Side-chain swaps in a minibinder against a bacterial ester cyclase

The target is a bacterial ester cyclase: MAMTTPEAFERGTDTFNNHDLDGFAEVLDDDVVFQAPGGIRGEGKQACVEFYGSWMSAFPDAHVDVQEVHFVDDVAVEEGTFSGTHRGALHGPAGDIPPTGQSVSVDYIQVLRFRDGNHASFKLMFDQLAMLEQLGLIPEPAAAE

The starting binder is: SSPEEIRYLRLIYMYAYLAQQYGEDPSDAKEFSPEELKEKLRRYKAEKVKDEYVREAIERLLQ

Folding the sequences together gives this model.
Amino acid sequence: MAMTTPEAFERGTDTFNNHDLDGFAEVLDDDVVFQAPGGIRGEGKQACVEFYGSWMSAFPDAHVDVQEVHFVDDVAVEEGTFSGTHRGALHGPAGDIPPTGQSVSVDYIQVLRFRDGNHASFKLMFDQLAMLEQLGLIPEPAAAE
Amino acid sequence: SSPEEIRYLRLIYMYAYLAQQYGEDPSDAKEFSPEELKEKLRRYKAEKVKDEYVREAIERLLQ
Repeated sequence: MAMTTPEAFERGTDTFNNHDLDGFAEVLDDDVVFQAPGGIRGEGKQACVEFYGSWMSAFPDAHVDVQEVHFVDDVAVEEGTFSGTHRGALHGPAGDIPPTGQSVSVDYIQVLRFRDGNHASFKLMFDQLAMLEQLGLIPEPAAAE
Repeated sequence: SSPEEIRYLRLIYMYAYLAQQYGEDPSDAKEFSPEELKEKLRRYKAEKVKDEYVREAIERLLQ
């Protein structure tokens, strides 16, 4: 039997937070699509696993804290916080960013669509400037503490 | 990492971020010299960037 949308969503979050890429792949529709800041777009399970897995590679302690999620039919809208310590290569706007050792905590929003109990699309949005600032790659304005 | 290396990286990534935001190709960012990057940032600040937070970050890099 297919999972409900809330069950599928929870499984996706759990497998990401456990760094279980095989389990994460199982929650994806065969024709899954994704998009993310910086013009990132892709299709298919392999590309999607590689994209989300790259966060785990760059941040071996990567974790998302889902603060709110709302379901309407086969759509979920989630608000959360991504955290991690930058210890691996991270894809950036000027190519890979070598490990900085810096920790990040960045708010994100995702719109997720589901088909037959599987994730069919991810639209990820977060503040890239905030990420780069926390990595020490862009100076913080004077109001920063 | 020396202070000079960190400053150069910050110029690269500020430029690449802005190029990306304005629909320009950021992939050559690492090929520019620090002085070339500063000039590109001056132009973005003068012509495109309205956000005071971002304008202040550019100003710090240009000093």

All structures and changes in binding described here are computed predictions, not lab measurements.

The first mutant is Q20N. Binder Gln20, in helix 1, rests against target Gly38 and Pro93 and hydrogen bonds to Gln128. The predicted effect is unfavorable for binding, so the starting design remains the current lead. The mutant cannot be placed reliably on the target. Asparagine keeps the amide but is one carbon shorter, so it may fall short of Gln128.

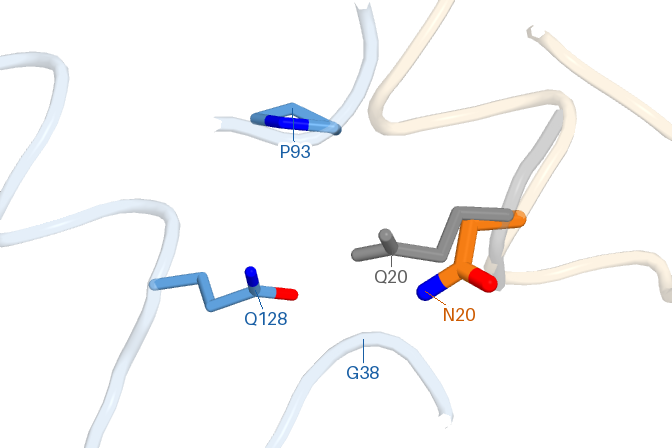
Q20N, with the old side chain in gray, the new one in orange, and target Gly38, Pro93 and Gln128 in blue. Throughout, dashed lines are the polar contacts of just the one model drawn; only those that persist from model to model count as bonds in the text.

A16R/Q20H changes the same glutamine along with binder Ala16, which lies against target Pro93 and Ala94. Introducing the pair decreases the binder's predicted affinity. No dependable binding mode emerges. Arginine could crowd the target loop, or histidine could be a poor stand-in for glutamine.

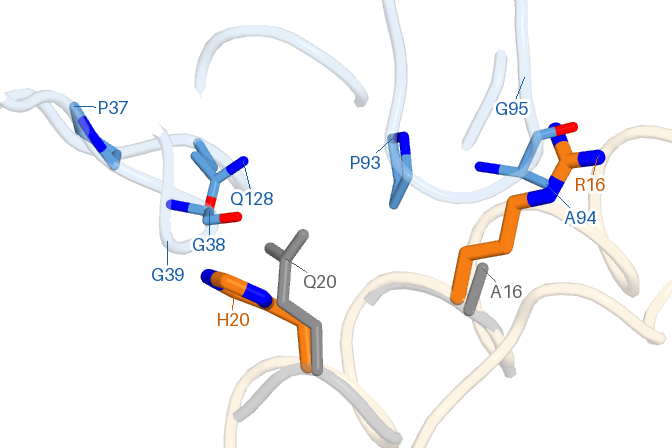
A16R/Q20H laid onto the earlier design's pose, near target Gly38, Pro93, Ala94 and Gln128.

Next is R10F/Y53V. Binder Arg10 hydrogen bonds to the backbone of target Gly136 and touches Leu137 and Pro139. Binder Tyr53, in helix 4, contacts target Leu129 and Pro141 and hydrogen bonds to Glu133. The computed verdict is an impaired binder. Its position is uncertain, and since neither new side chain can hydrogen bond, either swap could be responsible.

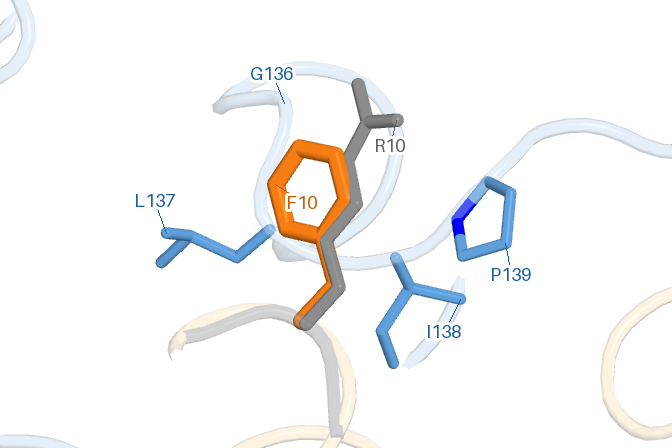
R10F beside target Gly136, Leu137, Ile138 and Pro139.

Q20Y puts an aromatic ring where the binder's glutamine meets target Gly38, Pro93 and Gln128. The verdict is reduced predicted binding, with no trustworthy arrangement to inspect. Both a shorter and a bulkier residue have now lost as single swaps, suggesting that glutamine's reach and slim shape suit this spot.

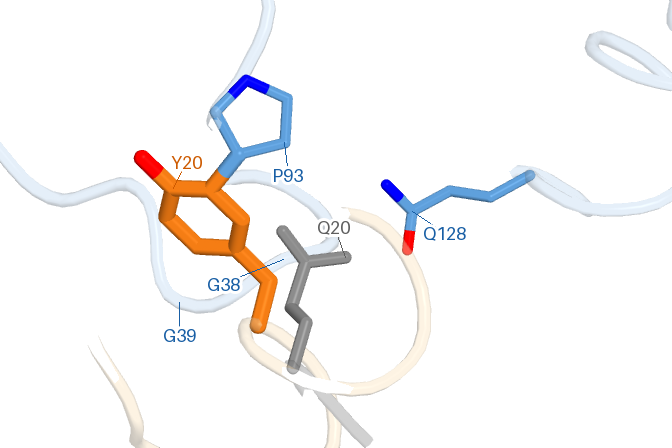
Q20Y with target Gly38, Gly39, Pro93 and Gln128.

Y17F/Q20R makes position 20 positively charged and removes the hydroxyl from binder Tyr17, which leans on target Gln128, Leu129 and Leu132. As a variant of the current lead, it is predicted to be a weaker binder. The complex is again poorly defined. Losing Gln20 is a plausible cause, though Y17F is never tested alone.

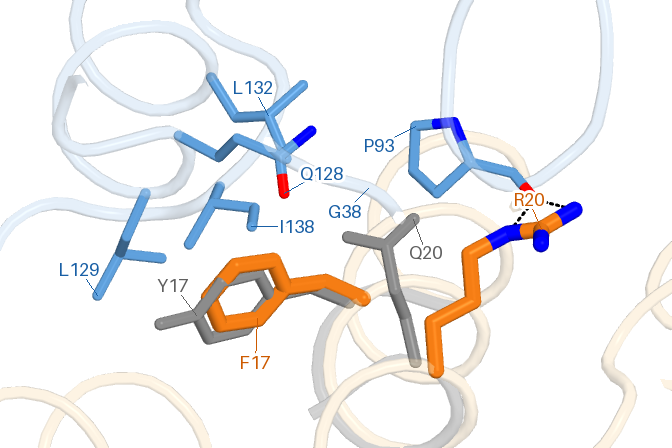
Y17F/Q20R near target Gly38, Pro93, Gln128, Leu129 and Leu132.

L9I alters binder Leu9, a helix 1 residue that only grazes target Leu137. For modelled binding, the swap is beneficial, and this mutant becomes the current lead. Ile9 makes the same glancing contact, so the contacts do not explain the gain.

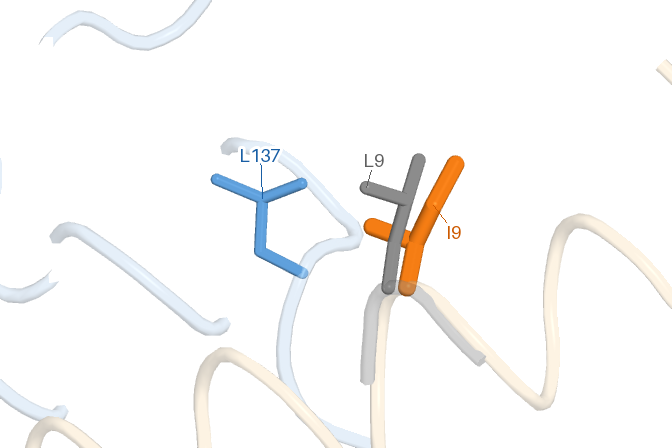
L9I next to target Leu137.

Y13Q/Q20N replaces binder Tyr13, which sits against target Pro93, Ala94, Ile97 and Leu137, and shortens Gln20, still hydrogen bonded to target Gln128. The predicted effect is strongly unfavorable. There is no reliable placement to read contacts from. Q20N has already lost on its own, so this says little about glutamine at position 13.

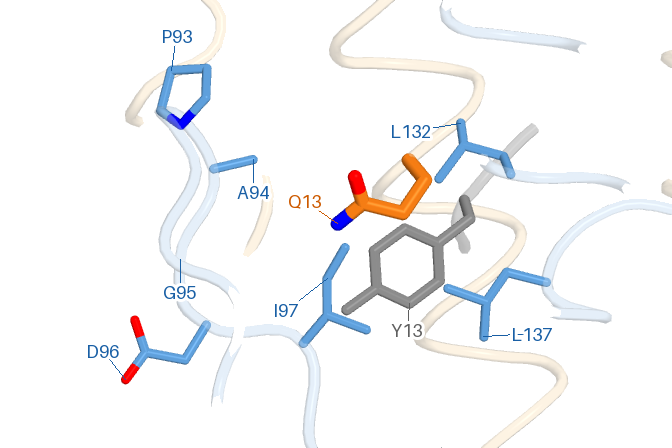
Y13Q among target Pro93, Ala94, Ile97 and Leu137.

R10A/A16G/Y53R changes binder Arg10 by target Gly136, Leu137 and Pro139, binder Ala16 by target Pro93 and Ala94, and binder Tyr53 by target Leu129, Glu133 and Pro141. Introducing all three greatly decreases predicted affinity. The binder shifts, with Arg53 forming a salt bridge to target Asp127 and Ala10 still touching target Leu137. Gly16 only skims its old partners, and binder Tyr13 loses target Pro93, Ala94 and Leu137. Glycine may destabilize helix 1, but this mutant cannot separate the swaps.

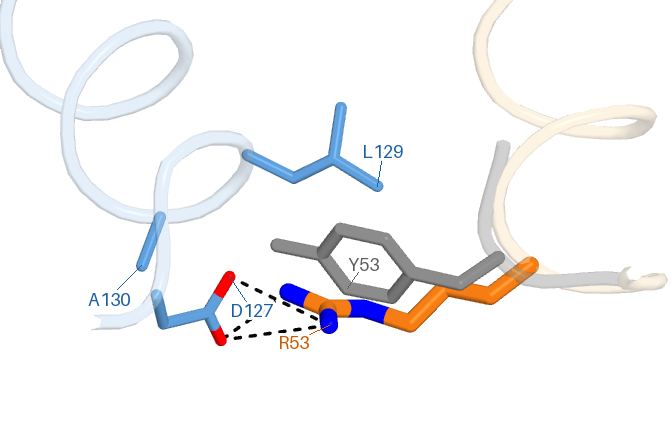
Y53R with the old binder laid onto the new pose, near target Asp127, Leu129 and Ala130.

M14I/Y53R pairs the same replacement of Tyr53 with a swap at binder Met14, which contacts target Ile138. This one comes out as an impaired binder in the prediction. Ile14 keeps that contact, while Arg53 lies against target Leu129 and Pro141 with neither a salt bridge nor the tyrosine's hydrogen bond to Glu133. An unpaired charge could be the cost, as could a beta-branched residue in helix 1.

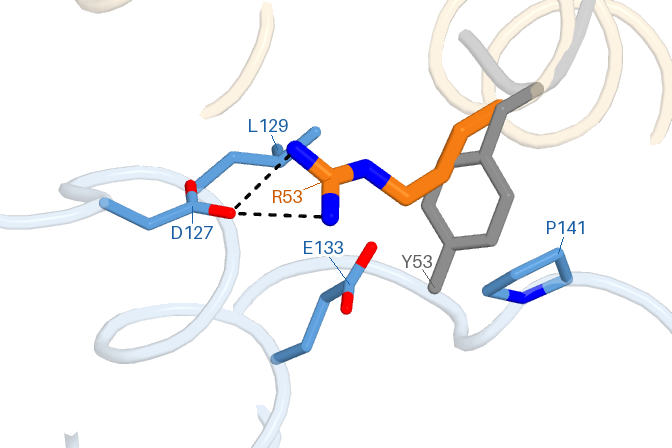
Y53R with target Asp127, Leu129, Glu133 and Pro141.

R10A/K50R/Y53R again removes the Arg10 and Tyr53 side chains that hydrogen bond to target Gly136 and Glu133, and also swaps binder Lys50, a loop residue with no lasting target contact. The verdict is improved predicted binding, and all three swaps join the current lead.

The binder settles into a shifted position. Arg53 pairs with target Asp127, Ala10 touches target Leu137, and Arg50 stays unengaged. Binder Tyr13 gains a hydrogen bond to the backbone of target Gly92 and Ile9 reaches target Pro98, while Ala16 eases away from target Pro93 and Ala94. A smaller residue 10 and the new salt bridge may together favor this seating. The earlier triple mutant differs only in having Gly16 and Lys50, which casts suspicion on the glycine.

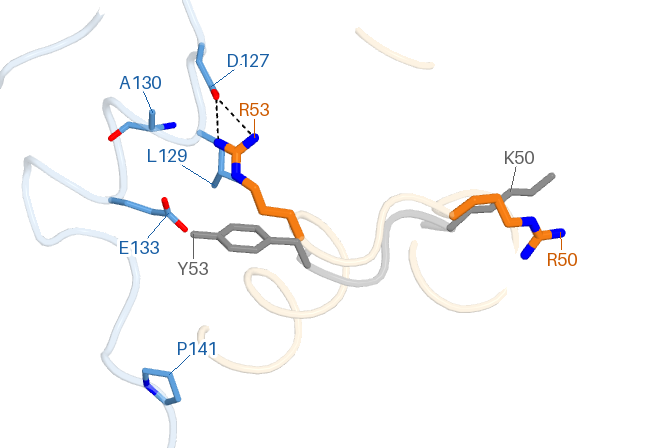
Y53R and K50R, with target Asp127, Leu129, Glu133 and Pro141.

Y13F removes just the hydroxyl of binder Tyr13, which now hydrogen bonds to the backbone of target Gly92 and Gly95 and nestles against that loop, Ile97 and Leu132. Compared with the current lead, it is expected to be a much weaker binder. Phe13 keeps most of the packing but loses the hydrogen bonds, and a new one from binder Gln20 to target Gly38 does not compensate. A wholly nonpolar ring probably sits badly against the loop's polar backbone.

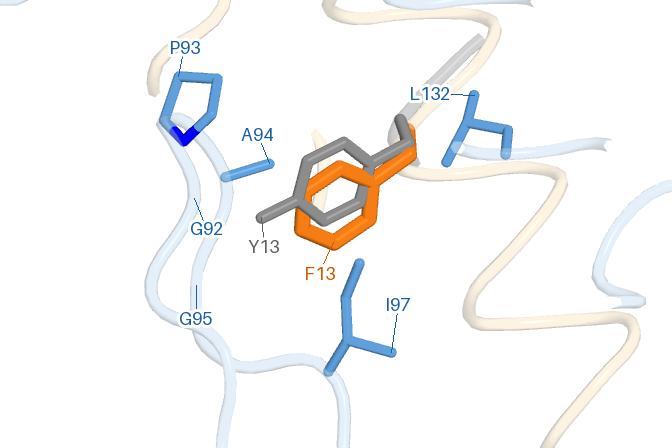
Y13F against target Gly92, Ala94, Gly95, Ile97 and Leu132.

Y13W/R60H enlarges that ring and replaces binder Arg60 in helix 4. The arginine forms a salt bridge with target Glu133, hydrogen bonds to the backbone of Ile138 and Pro139, and touches Pro141. For predicted binding, the pair is highly detrimental. Trp13 packs without hydrogen bonding, and His60 retains only contact with target Pro139. Histidine is shorter than arginine and mostly uncharged, so lost polar contacts at either site could account for the drop.

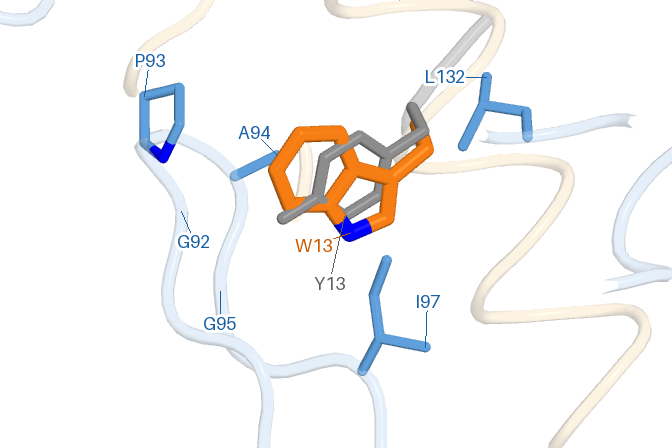
Y13W against target Gly92, Pro93, Ala94, Ile97 and Leu132.

R7I changes binder Arg7, which brushes target Pro139 from helix 1. The computed effect is very unfavorable for binding. Ile7 has no consistent contact with the target, and so small a change in contacts does not explain so large a loss.

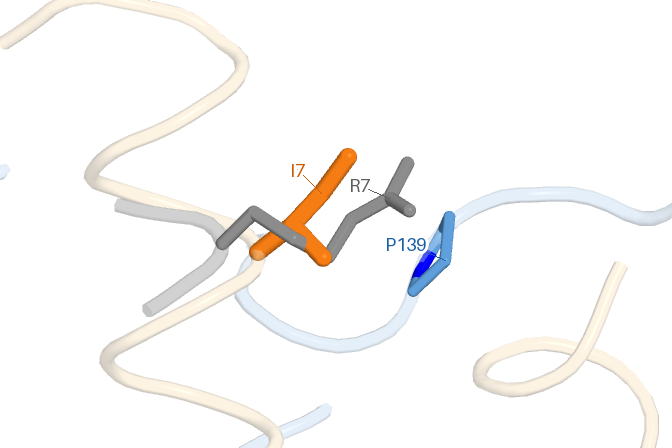
R7I near target Pro139.

M14F/R60W puts aromatics at binder Met14, in light contact with target Leu129 and Ile138, and at Arg60, the partner of target Glu133. Introducing them sharply lowers predicted affinity. The binder no longer has a well-defined place on the target. Tryptophan cannot keep the salt bridge, and either ring might be too bulky near Ile138.

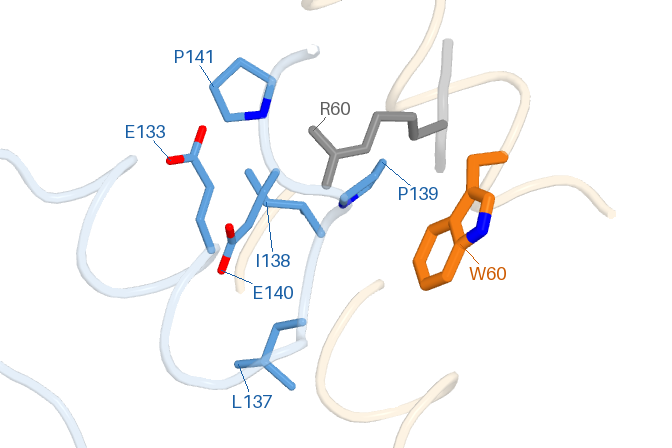
R60W with target Glu133, Ile138, Pro139 and Pro141.

Y17A/R53E trims binder Tyr17, which rests on target Gln128, and reverses the charge of Arg53, which pairs with target Asp127 and touches Leu129. The prediction is a severely impaired binder. Ala17 and Glu53 hardly reach the target, and the salt bridge is gone. Repulsion from Asp127 and the loss of aromatic packing are both likely contributors.

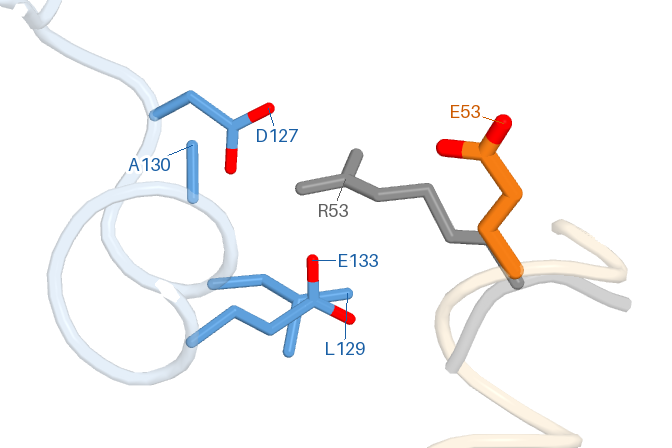
R53E with target Asp127, Leu129, Ala130 and Glu133.

I12K/Y13Q changes binder Ile12, marginally in touch with target Ala94, and Tyr13, with its hydrogen bonds to target Gly92 and Gly95. The verdict is improved binding in the model, and this becomes the current lead. Lys12 remains peripheral. Gln13 contacts target Ile97 and Leu132 without the tyrosine's hydrogen bonds, so those are evidently dispensable. Meanwhile binder Ile9 gains target Ile97, and binder Pro26 and Ser27 in helix 2 meet target Pro93. A slimmer polar residue may let the loop approach helix 2, although the lysine could share the credit.

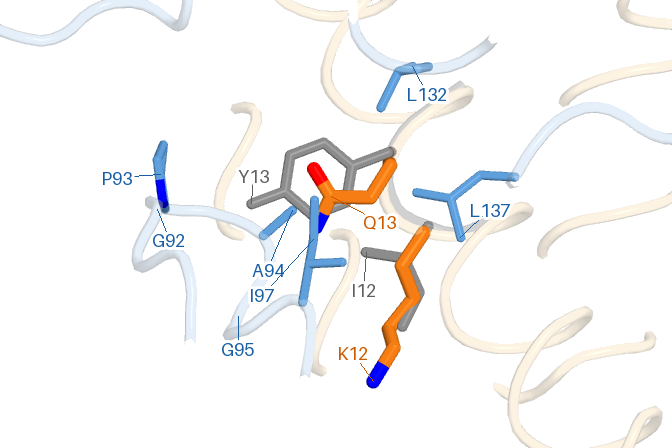
I12K/Y13Q near target Pro93, Ala94, Ile97 and Leu132.

A10I/Q13H enlarges binder Ala10, beside target Leu137, and puts a ring in place of Gln13, beside target Ile97 and Leu132. Relative to the current lead, it is predicted to bind far more weakly. Ile10 still touches Leu137, and His13 hydrogen bonds to the backbone of target Ala94 and Gly95, but binder Pro26, Ser27 and Ala29 lose hold of that loop. The histidine may engage it at the expense of helix 2, or the isoleucine may disturb the seating.

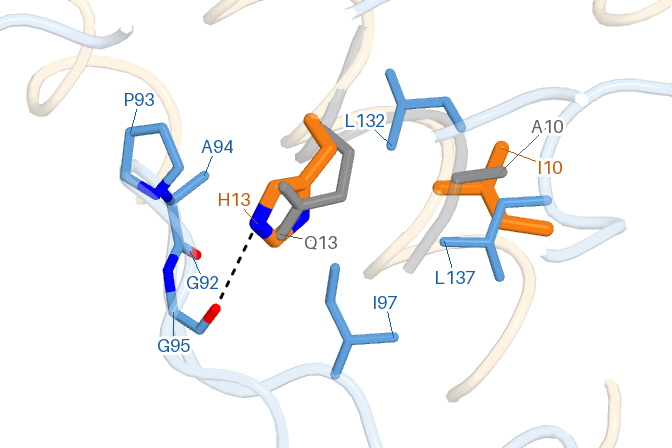
A10I/Q13H with target Pro93, Ala94, Gly95, Ile97 and Leu137.

R7H/A57I swaps binder Arg7, now without a stable target contact, and Ala57, which touches target Leu129 from helix 4. For predicted binding, the pair is beneficial, and both swaps enter the current lead. His7 stays off the interface, while Ile57 spans target Leu129 and Ile138. Binder Met14 also gains Leu129, though Arg53 gives it up and Arg60 stops packing against target Pro139. Better filling of this hydrophobic patch is the likeliest reason, but A57I is not tested alone.

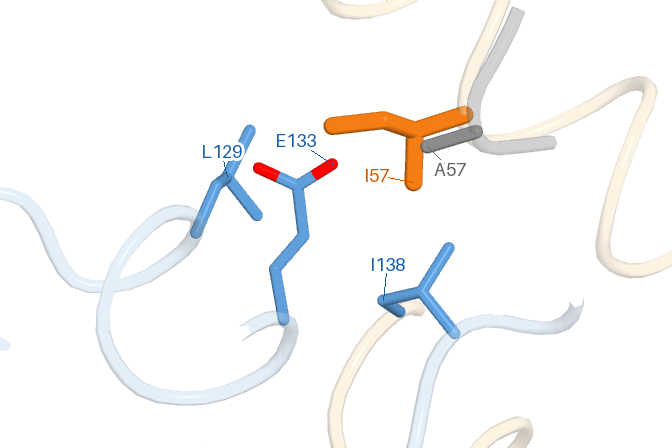
A57I with target Leu129, Glu133 and Ile138.

A16G/K40R changes binder Ala16, now just brushing target Ala94, and Lys40 in helix 3, which makes no regular target contact. The predicted effect is unfavorable, and neither swap is kept. Gly16 skims target Pro93 and Ala94, and Arg40 remains uninvolved. Binder Gln13 gains a backbone hydrogen bond to target Ala94, but binder Lys30 loses target Ala94 and Gly95. Both mutants carrying Gly16 lose, which fits glycine's poor helix propensity without proving it the cause.

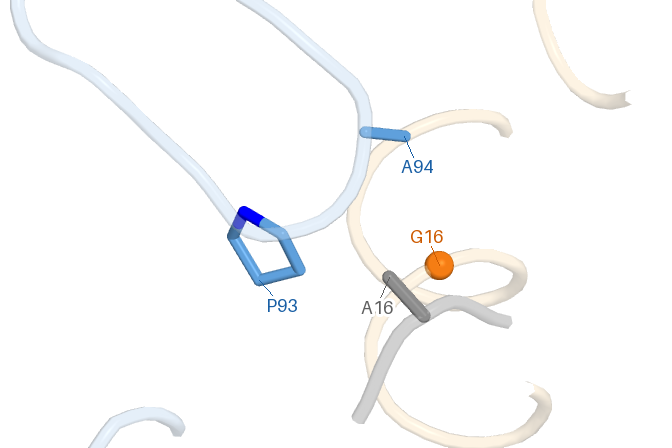
A16G beside target Pro93 and Ala94.

The best design overall carries R7H/L9I/R10A/I12K/Y13Q/K50R/Y53R/A57I. It is predicted to bind far better than the start, and its interface is modelled with confidence.

Its sequence is: SSPEEIHYIALKQMYAYLAQQYGEDPSDAKEFSPEELKEKLRRYKAEKVRDERVREIIERLLQ

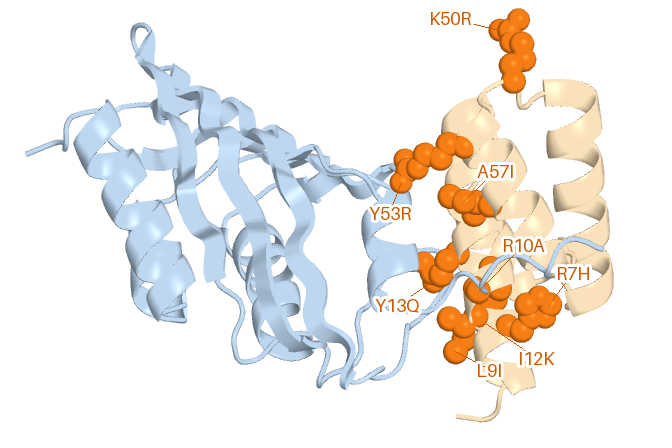
The whole final complex, with the target in pale blue, the binder in pale orange, and side chains that differ from the start as orange spheres.

For this target, the predictions favor a helix 4 that combines positive charge with aliphatic packing. Binder Arg53 pairs with target Asp127 and Glu133, and binder Arg60 reaches target Glu133 and the Pro139 backbone. Binder Ile57 and Leu61, helped by Met14 from helix 1, cover the hydrophobic surface of target Leu129, Ile138 and Pro139. Binder Gln63 adds hydrogen bonds to the backbone of target Glu140 and Ala142.

On helix 1, they favor isoleucine at 9 against target Ile97 and Pro98, a small residue at 10 by target Leu137, tyrosine at 17 over target Gln128 and Leu129, and glutamine at 20 by target Gly38. Position 13 does best as a slim, polar glutamine, alongside Lys12, with binder Ser27 and Lys30 contacting the target loop from Pro93 to Gly95.

The clearest things to avoid, each tested singly, are asparagine or tyrosine at 20, phenylalanine at 13 and isoleucine at 7. Combined swaps also argue, less directly, against glycine at 16, an acidic residue at 53, tryptophan or histidine at 13, and replacing Met14 or Arg60. Arg53 and Gln13 each appear in losing mutants as well as in the best design, so the predictions favor them only in suitable combinations.